Scientist: How does this starting minibinder sit on its target, a DNA-binding protein from Limosilactobacillus?

Target: MLNNDEEKIIKAIPEGAEHPRAMREVARLVGLDTRTVRAIVHDLNVKGYPIGASRHQPAGYFWATSDDELALALRPLASQTREIQRRLAGLRRAKAISKDEVLAEPTADDKKAKEA

Starting design: MTEKEIDELFLDYIEAHYEFMDDPGKKAESDAAADKAISKVKAAHEAGEDVAPILGDALQDFDPFIDEDNEKWKALRALYEELEAS

Predicted structure:
């Protein structure tokens, strides 16, 4: 069930990835600040509503109306999640070794100078 | 520097970036908006503020709205990595 602010935001977000609406314009139309709009959009996504962010011109929010548009909405979040997972995996493999041991090996710049 | 301040700097930059994409004559304004964000983050850090978390949150929150290949966006991410390591 939608509250009043959620309903206003959904009404302010256009259908289709080709016609996104800028975050500031959505905020202006609904009378909320942009941080509040972002928070509500995050909550709407958690509830399963298909609001995506476009990186095309203009940048902004759109309501996804096809599986292809849903994939566009998912892609930035999936990419961020994968990058966080890669960092965690690296830390899980890491060993507590001295910084002096790491820095004793030649740098890439040292190798380039030697080769020049 | 507050979360609201960095949000406004990022929104200013994103909007100026897309105005430049529509009008090549607006390159200087776009670069200036990005450089203002970079400069304000650096100034806050030099003043002793712990700005890396705020910058990191903004980079995460606004990433869906800008091309990751954008050079000024890359510069903001590089600044974050520098501050996090310090």
């Amino acid at each position: 069930m939608l509250n009043n602010d959620e309903e206003k935001i959904i009404k302010a977000i256009p259908e289709g990835a080709e016609h996104p609406r800028a975050m500031r314009e959505v905020a202006r139309l609904v009378g909320l600040d942009t941080r509040t709009v972002r928070a509500i959009v995050h909550d709407l996504n958690v509830k399963g509503y298909p609001i995506g962010a476009s990186r095309h011109q203009p940048a902004g929010y759109f309501w996804a109306t096809s599986d292809d548009e849903l994939a566009l909405a998912l892609r930035p979040l999936a990419s961020q999640t994968r990058e966080i997972q890669r960092r965690l995996a690296g830390l899980r493999r890491a060993k507590a070794i001295s910084k002096d041991e790491v820095l004793a090996e030649p740098t890439a710049d040292d190798k380039k100078a030697k080769e020049a | 520097m507050t979360e609201k301040e960095i949000d406004e700097l990022f929104l200013d930059y994103i909007e100026a970036h897309y105005e430049f994409m529509d009008d090549p004559g607006k390159k200087a304004e776009s670069d200036a908006a990005a450089d203002k964000a970079i400069s304000k983050v650096k100034a806050a850090h030099e003043a002793g503020e712990d700005v890396a978390p705020i910058l990191g949150d903004a980079l995460q929150d606004f990433d869906p709205f800008i091309d990751e290949d954008n050079e000024k966006w890359k510069a903001l991410r590089a600044l974050y990595e520098e501050l996090e390591a310090s």

Colleague: Mainly through helices 1 and 3. The binder's acidic side chains pair with the target's Arg24, Arg35 and Arg38, while its Leu11, Phe62 and Phe65 gather around target Met23. Binder Tyr18 lies along the target loop running from Arg55 to Ala59. These structures and all the outcomes are computed predictions, with no binding measurements behind them.

Scientist: Take that as the incumbent, the best design so far. Is the swap F65D likely to make it stickier?

Colleague: No, likely less sticky. Binder Phe65, in helix 3, nestles against the target's Met23, Ala53, Ala59, Gly60 and Tyr61. With aspartate, no reliable bound arrangement emerges, probably because a short, charged side chain suits that largely nonpolar patch poorly.

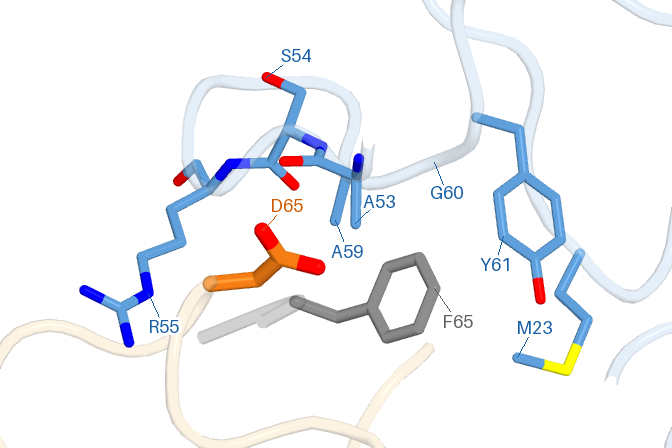
F65D overlaid on the earlier pose near target Met23, Ala53 and Tyr61, with the old side chain gray, the new one orange and target residues blue. Only one of the repeated predictions is pictured each time, with dashes for its possible hydrogen bonds; the text counts only contacts that most of the models share.

Scientist: Would L11T with F62E be expected to raise or lower binding?

Colleague: Lower it, most likely. Binder Leu11 in helix 1 touches target Met23, Arg24 and Thr34, and binder Phe62 in helix 3 meets target Met23 and Arg38. The variant's placement is uncertain. Losing hydrophobic cover over the methionine may be the cause, but neither swap is isolated.

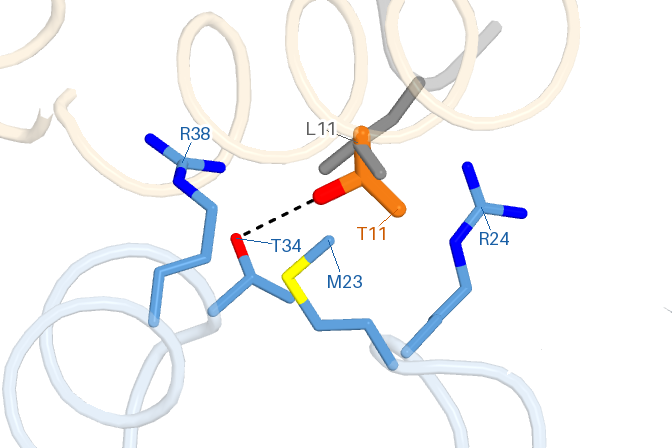
L11T beside target Met23, Arg24, Thr34 and Arg38.

Scientist: Is a design with Y18E and F65D predicted to bind worse?

Colleague: Yes, worse. Binder Tyr18, in helix 1, hydrogen-bonds to the backbone of target Arg55 and rests against Gln57 and Ala59. With both that ring and the binder's Phe65 replaced by acids, the design finds no convincing fit. F65D already hurts alone, so the share due to Y18E is unknown.

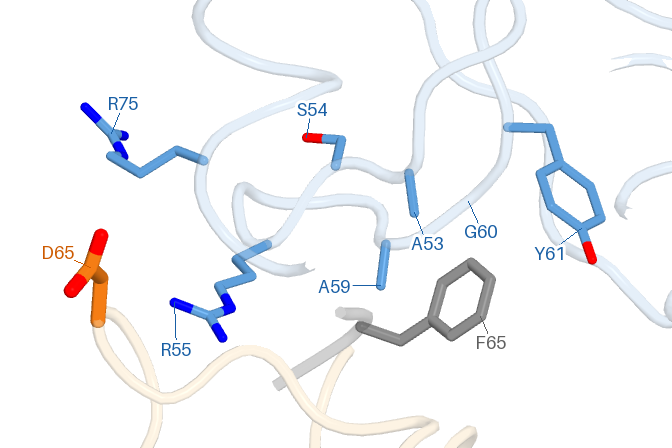
F65D overlaid on the earlier pose near target Ala53, Arg55 and Tyr61.

Scientist: Is Y18H likely to make the binder stickier?

Colleague: No, likely unchanged, so the incumbent stays. Histidine keeps the bond to target Arg55 and the contacts with Gln57 and Ala59, apparently covering the tyrosine's role. It adds a backbone hydrogen bond with target Gln57, which binder Asp22 now touches too, without evident benefit.

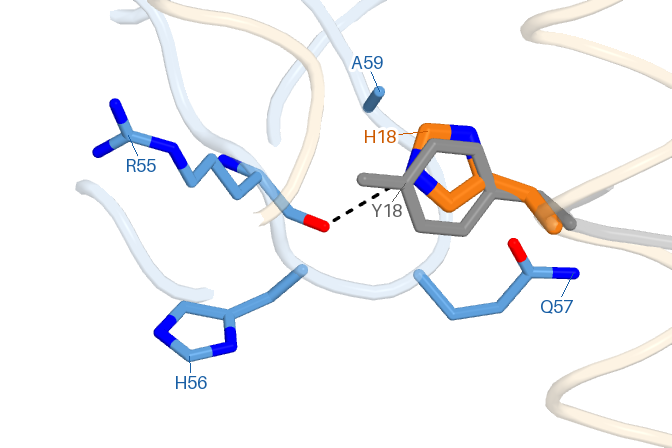
Y18H beside target Arg55, His56, Gln57 and Ala59.

Scientist: Would D7T raise or lower predicted binding?

Colleague: Lower it, most likely. Binder Asp7, in helix 1, forms salt bridges with target Arg35 and Arg38. Neutral threonine cannot balance those charges, which may be why the design has no well-defined position on the target.

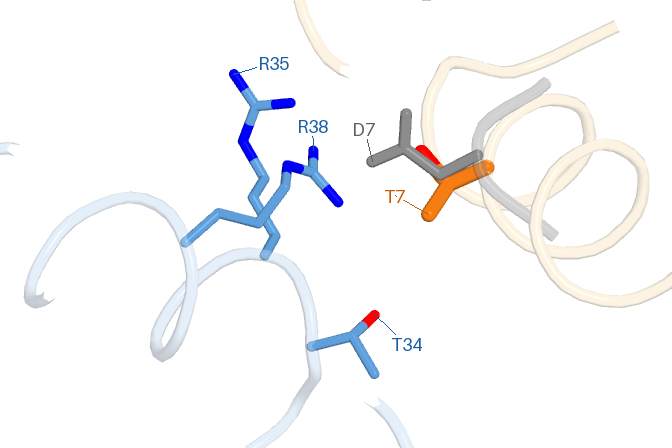
D7T beside target Thr34, Arg35 and Arg38.

Scientist: Is the design with F62W and F65L expected to bind worse?

Colleague: Yes, worse, and its docking is uncertain. Both binder phenylalanines lean on target Met23 from helix 3. Their replacements are still hydrophobic, one larger and one smaller, so shape seems to matter too, though either swap could be responsible.

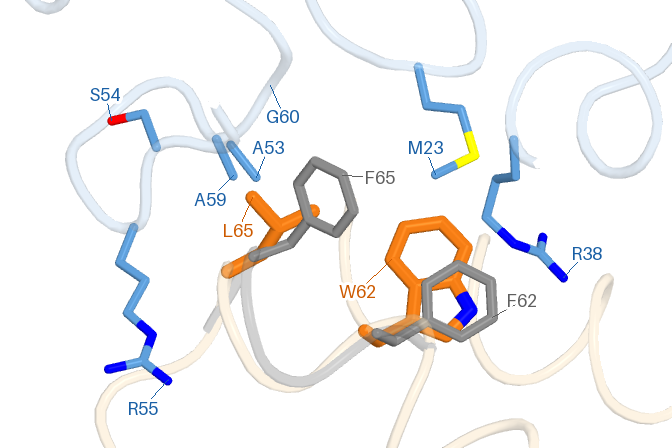
F62W and F65L overlaid on the earlier pose near target Met23, Arg38 and Ala53.

Scientist: Is D63Q likely to make the binder stickier?

Colleague: Yes, likely stickier, and this becomes the incumbent. Binder Asp63, in helix 3, only grazes target Arg55, Pro76 and Gln80. Glutamine lies against Gln80, hydrogen-bonds to it and makes a backbone hydrogen bond with Arg55. Its longer, neutral side chain plausibly spans the gap better. Binder Pro64 also gains a backbone bond with target Arg55, and binder Asp22 contacts target Gln57.

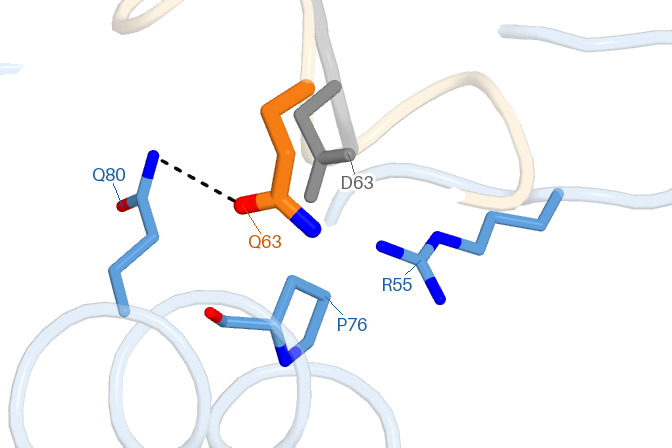
D63Q beside target Arg55, Pro76 and Gln80.

Scientist: Relative to that incumbent, would D22F be expected to raise or lower binding?

Colleague: Most likely lower it, and by a lot. Binder Asp22, in helix 1, touches and hydrogen-bonds to target Gln57. Phenylalanine leaves no dependable pose, perhaps because it puts bulk against the loop while removing a hydrogen-bond acceptor.

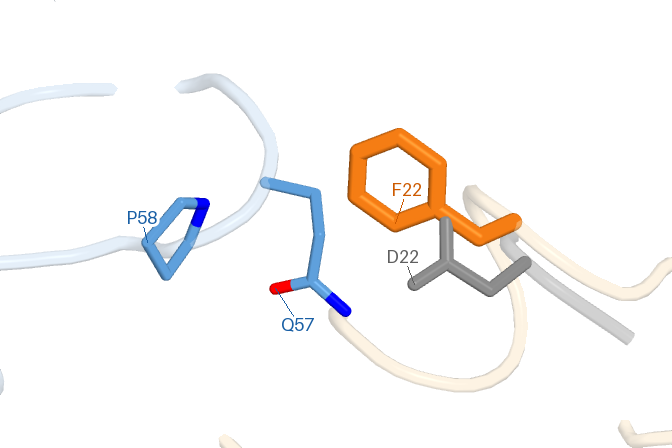
D22F overlaid on the earlier pose near target Gln57 and Pro58.

Scientist: Is the design with E19A and I54L predicted to bind worse?

Colleague: No, about equally, and neither swap is kept. Binder position 19, in helix 1, just brushes target Gln57 with either side chain. Binder position 54, in helix 3, has no consistent target contact before or after.

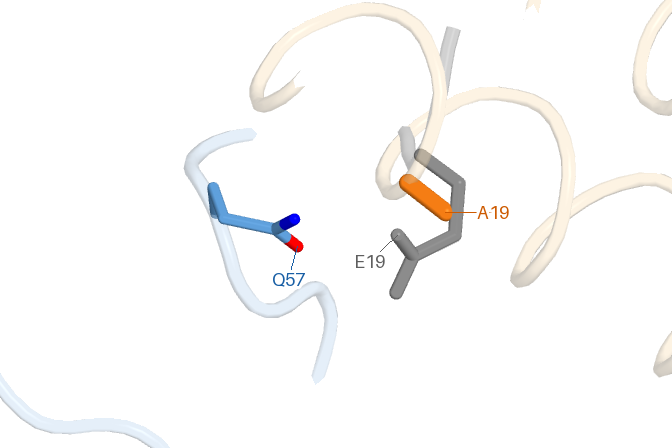
E19A beside target Gln57.

Scientist: With D63Q in place, is F65D likely to make the binder stickier?

Colleague: No, likely far less sticky. The binder's ring here covers target Met23, Ala53, Gly60 and Tyr61, and aspartate again leaves the complex ill-defined. The added polar contacts nearby apparently cannot compensate.

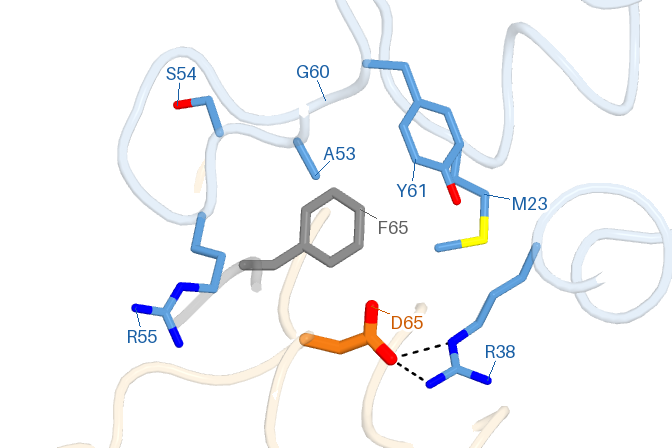
F65D beside target Met23, Ala53, Gly60 and Tyr61.

Scientist: Would E68Y be expected to raise or lower binding?

Colleague: Lower it, most likely. Glu68, in the binder's loop after helix 3, hydrogen-bonds to target Ser79, whereas tyrosine rests on target Glu83. Elsewhere, binder Tyr18 trades its bonds with target Arg55 and Gln57 for one with Ser54, and binder Glu15 stops packing against target Arg24. That rearrangement may outweigh a new salt bridge from binder Asp67 to target Arg55.

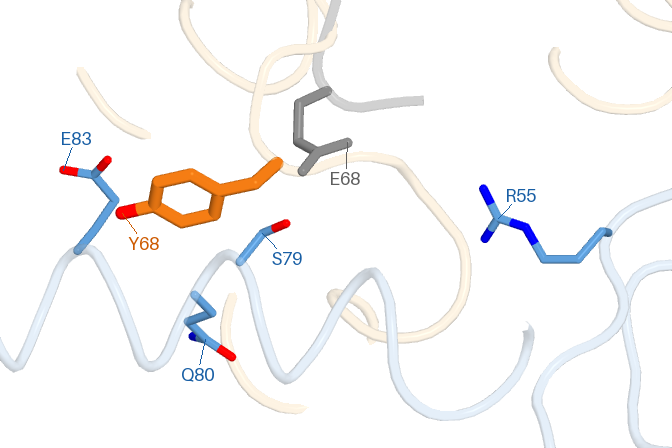
E68Y beside target Arg55, Ser79 and Glu83.

Scientist: Is the E3F design predicted to bind worse?

Colleague: No, better, and it takes over as incumbent. Binder Glu3, early in helix 1, lies against target Arg35 and forms a salt bridge with it. Phenylalanine keeps the contact, while binder Asp57 picks up the charge pairing. Aromatic rings sit well against arginine, so the design may get the benefit of both interactions, despite losing a backbone bond between binder Tyr18 and target Gln57.

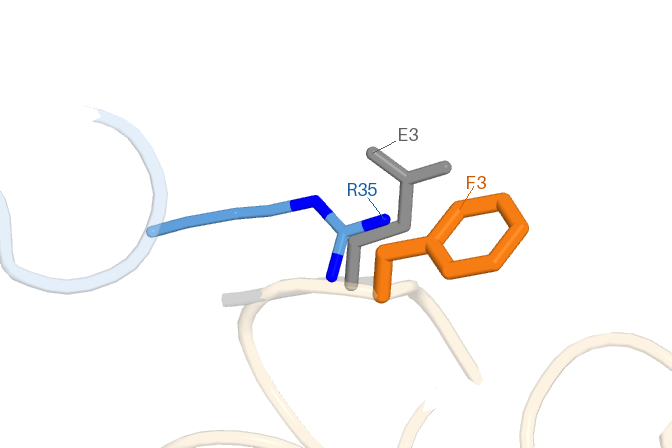
E3F beside target Arg35.

Scientist: Is I14M likely to make the binder stickier?

Colleague: No, likely much less sticky. Binder Ile14, in helix 1, only skims target Ala59, and methionine makes no lasting target contact, so the local contacts hardly explain the size of the drop. The effect may be indirect: binder Tyr18 and Ile66 lose their bonds with target Arg55, and binder Phe62 leaves target Met23, although binder Asp7 gains a bond to target Thr34.

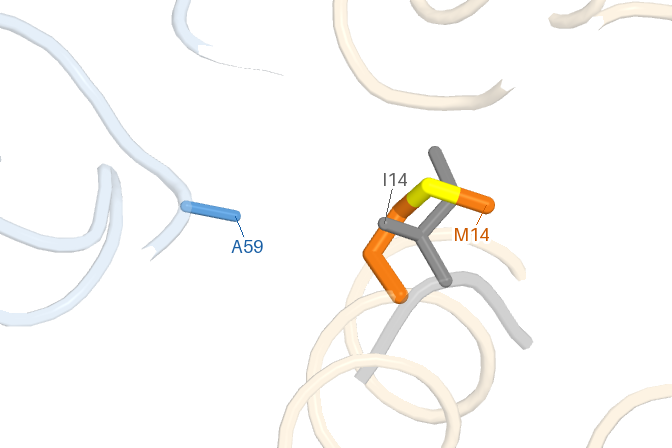
I14M beside target Ala59.

Scientist: Would P64M with F65G be predicted to raise or lower binding?

Colleague: Lower it sharply, most likely, leaving no trustworthy pose. Binder Pro64 sits against target Pro76 and makes a backbone bond with Arg55. The swaps remove both that rigid residue and the neighbouring ring over target Met23, possibly loosening the end of helix 3 as well. Their effects cannot be separated.

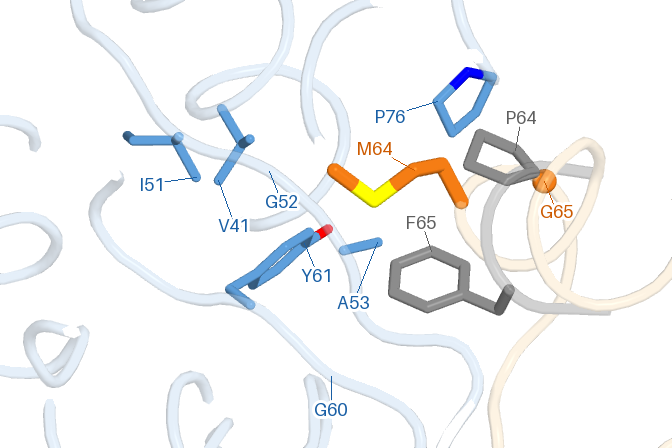
P64M and F65G near target Ala53, Gly60, Tyr61 and Pro76.

Scientist: Is the Y18W design expected to bind worse?

Colleague: Yes, worse. Binder Tyr18 lines the target's Arg55, His56, Gln57 and Ala59, while tryptophan meets Pro58 and Ala59. Binder positions 18 and 63 both lose their bonds with target Arg55, though binder Met21 gains a backbone bond with target Gln57. The larger ring may fit this loop poorly.

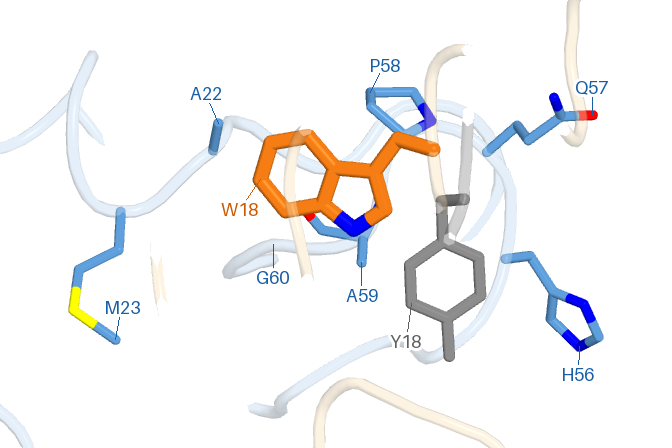
Y18W beside target His56, Gln57, Pro58 and Ala59.

Scientist: Is Y18A likely to make the binder stickier?

Colleague: Yes, likely stickier, and the swap carries forward. Alanine gives up target Arg55 but still touches His56, Gln57 and Ala59. Binder Ile14 now meets target Ala59, binder Glu19 meets target Gln57, and binder Asp22 hydrogen-bonds to target His56, although binder Phe62 slips off target Met23. With histidine neutral and tryptophan unfavorable, a reasonable inference is that a much smaller side chain lets helix 1 settle against the loop.

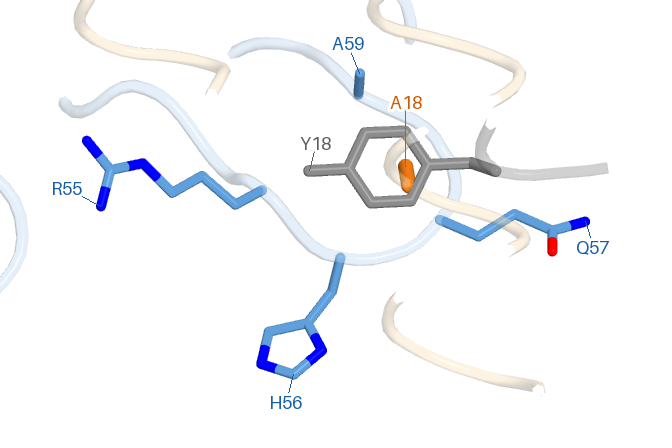
Y18A beside target Arg55, His56, Gln57 and Ala59.

Scientist: Would D67Y with E68P be expected to raise or lower binding?

Colleague: Raise it, most likely, so both join the incumbent. In the binder's loop, Asp67 scarcely reaches target Arg55, whereas tyrosine lies against Arg55 and His56 and hydrogen-bonds to the histidine. Proline gives up binder Glu68's bond to target Ser79 and only grazes Arg55, but may stiffen the loop. Binder Gln63 also engages target Pro76, while binder Glu15 and Phe65 lose packing against target Arg24 and Ala59, respectively. Neither swap can be credited alone.

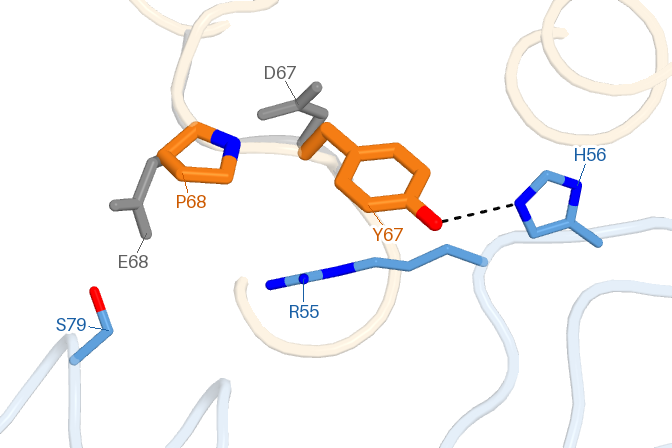
D67Y and E68P beside target Arg55, His56 and Ser79.

Scientist: Is the design with F62L and R77H predicted to bind worse?

Colleague: Yes, far worse. In the incumbent, Phe62 again spans target Met23 and Arg38, but leucine reaches only the arginine. Binder Arg77, in helix 4, forms a salt bridge with target Glu83 that histidine loses. Binder Ile14 and Gln63 also shed contacts, while its Asp7 and Glu15 gain some. Either swap, or both, could drive the decline.

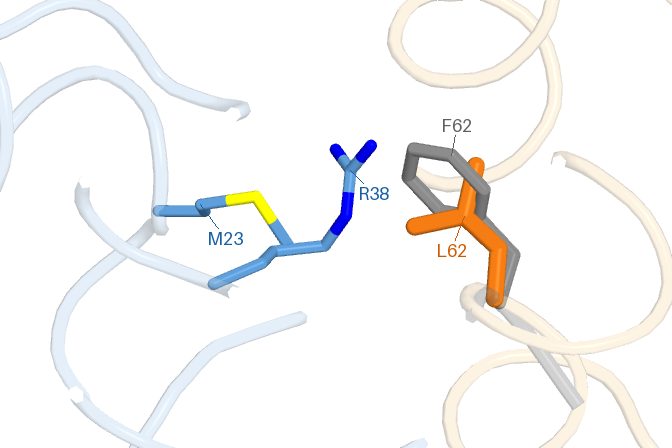
F62L beside target Met23 and Arg38.

Scientist: Which design comes out best overall?

Colleague: The one carrying E3F, Y18A, D63Q, D67Y and E68P. It has a confidently modelled interface and is predicted to bind far better than the start.

Its sequence: MTFKEIDELFLDYIEAHAEFMDDPGKKAESDAAADKAISKVKAAHEAGEDVAPILGDALQDFQPFIYPDNEKWKALRALYEELEAS

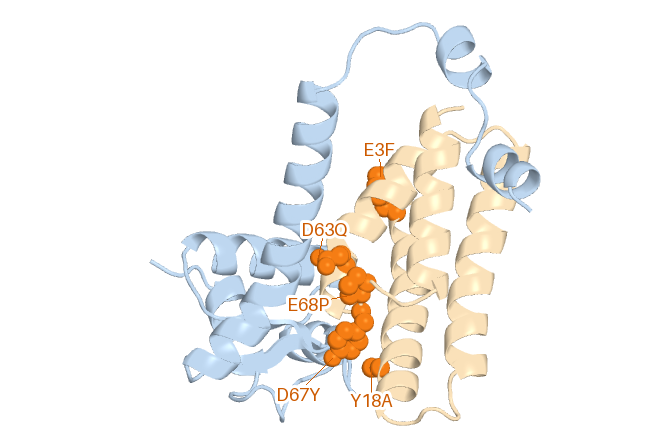
The final complex, with the target pale blue, the binder pale orange and side chains that differ from the start as orange spheres.

Scientist: So what does this target want from a binder?

Colleague: The predictions favor a hydrophobic center, with binder Leu11, Phe62 and Phe65 around target Met23; the evidence is cleanest for Phe65. Around it they favor acids facing the target's arginines: binder Asp7, Asp57 and Asp61 toward Arg35 and Arg38, and binder Glu8, Asp12 and Glu15 toward Arg24.

Elsewhere on the binder, they favor an aromatic ring at position 3, a small residue at 18, aspartate at 22 to bond with the target loop, glutamine at 63, and Tyr67 together with Pro68. They argue against an acid at 65, threonine at 7, methionine at 14, tryptophan at 18, phenylalanine at 22 and tyrosine at 68, and against assuming that any hydrophobic side chain can stand in for the central phenylalanines.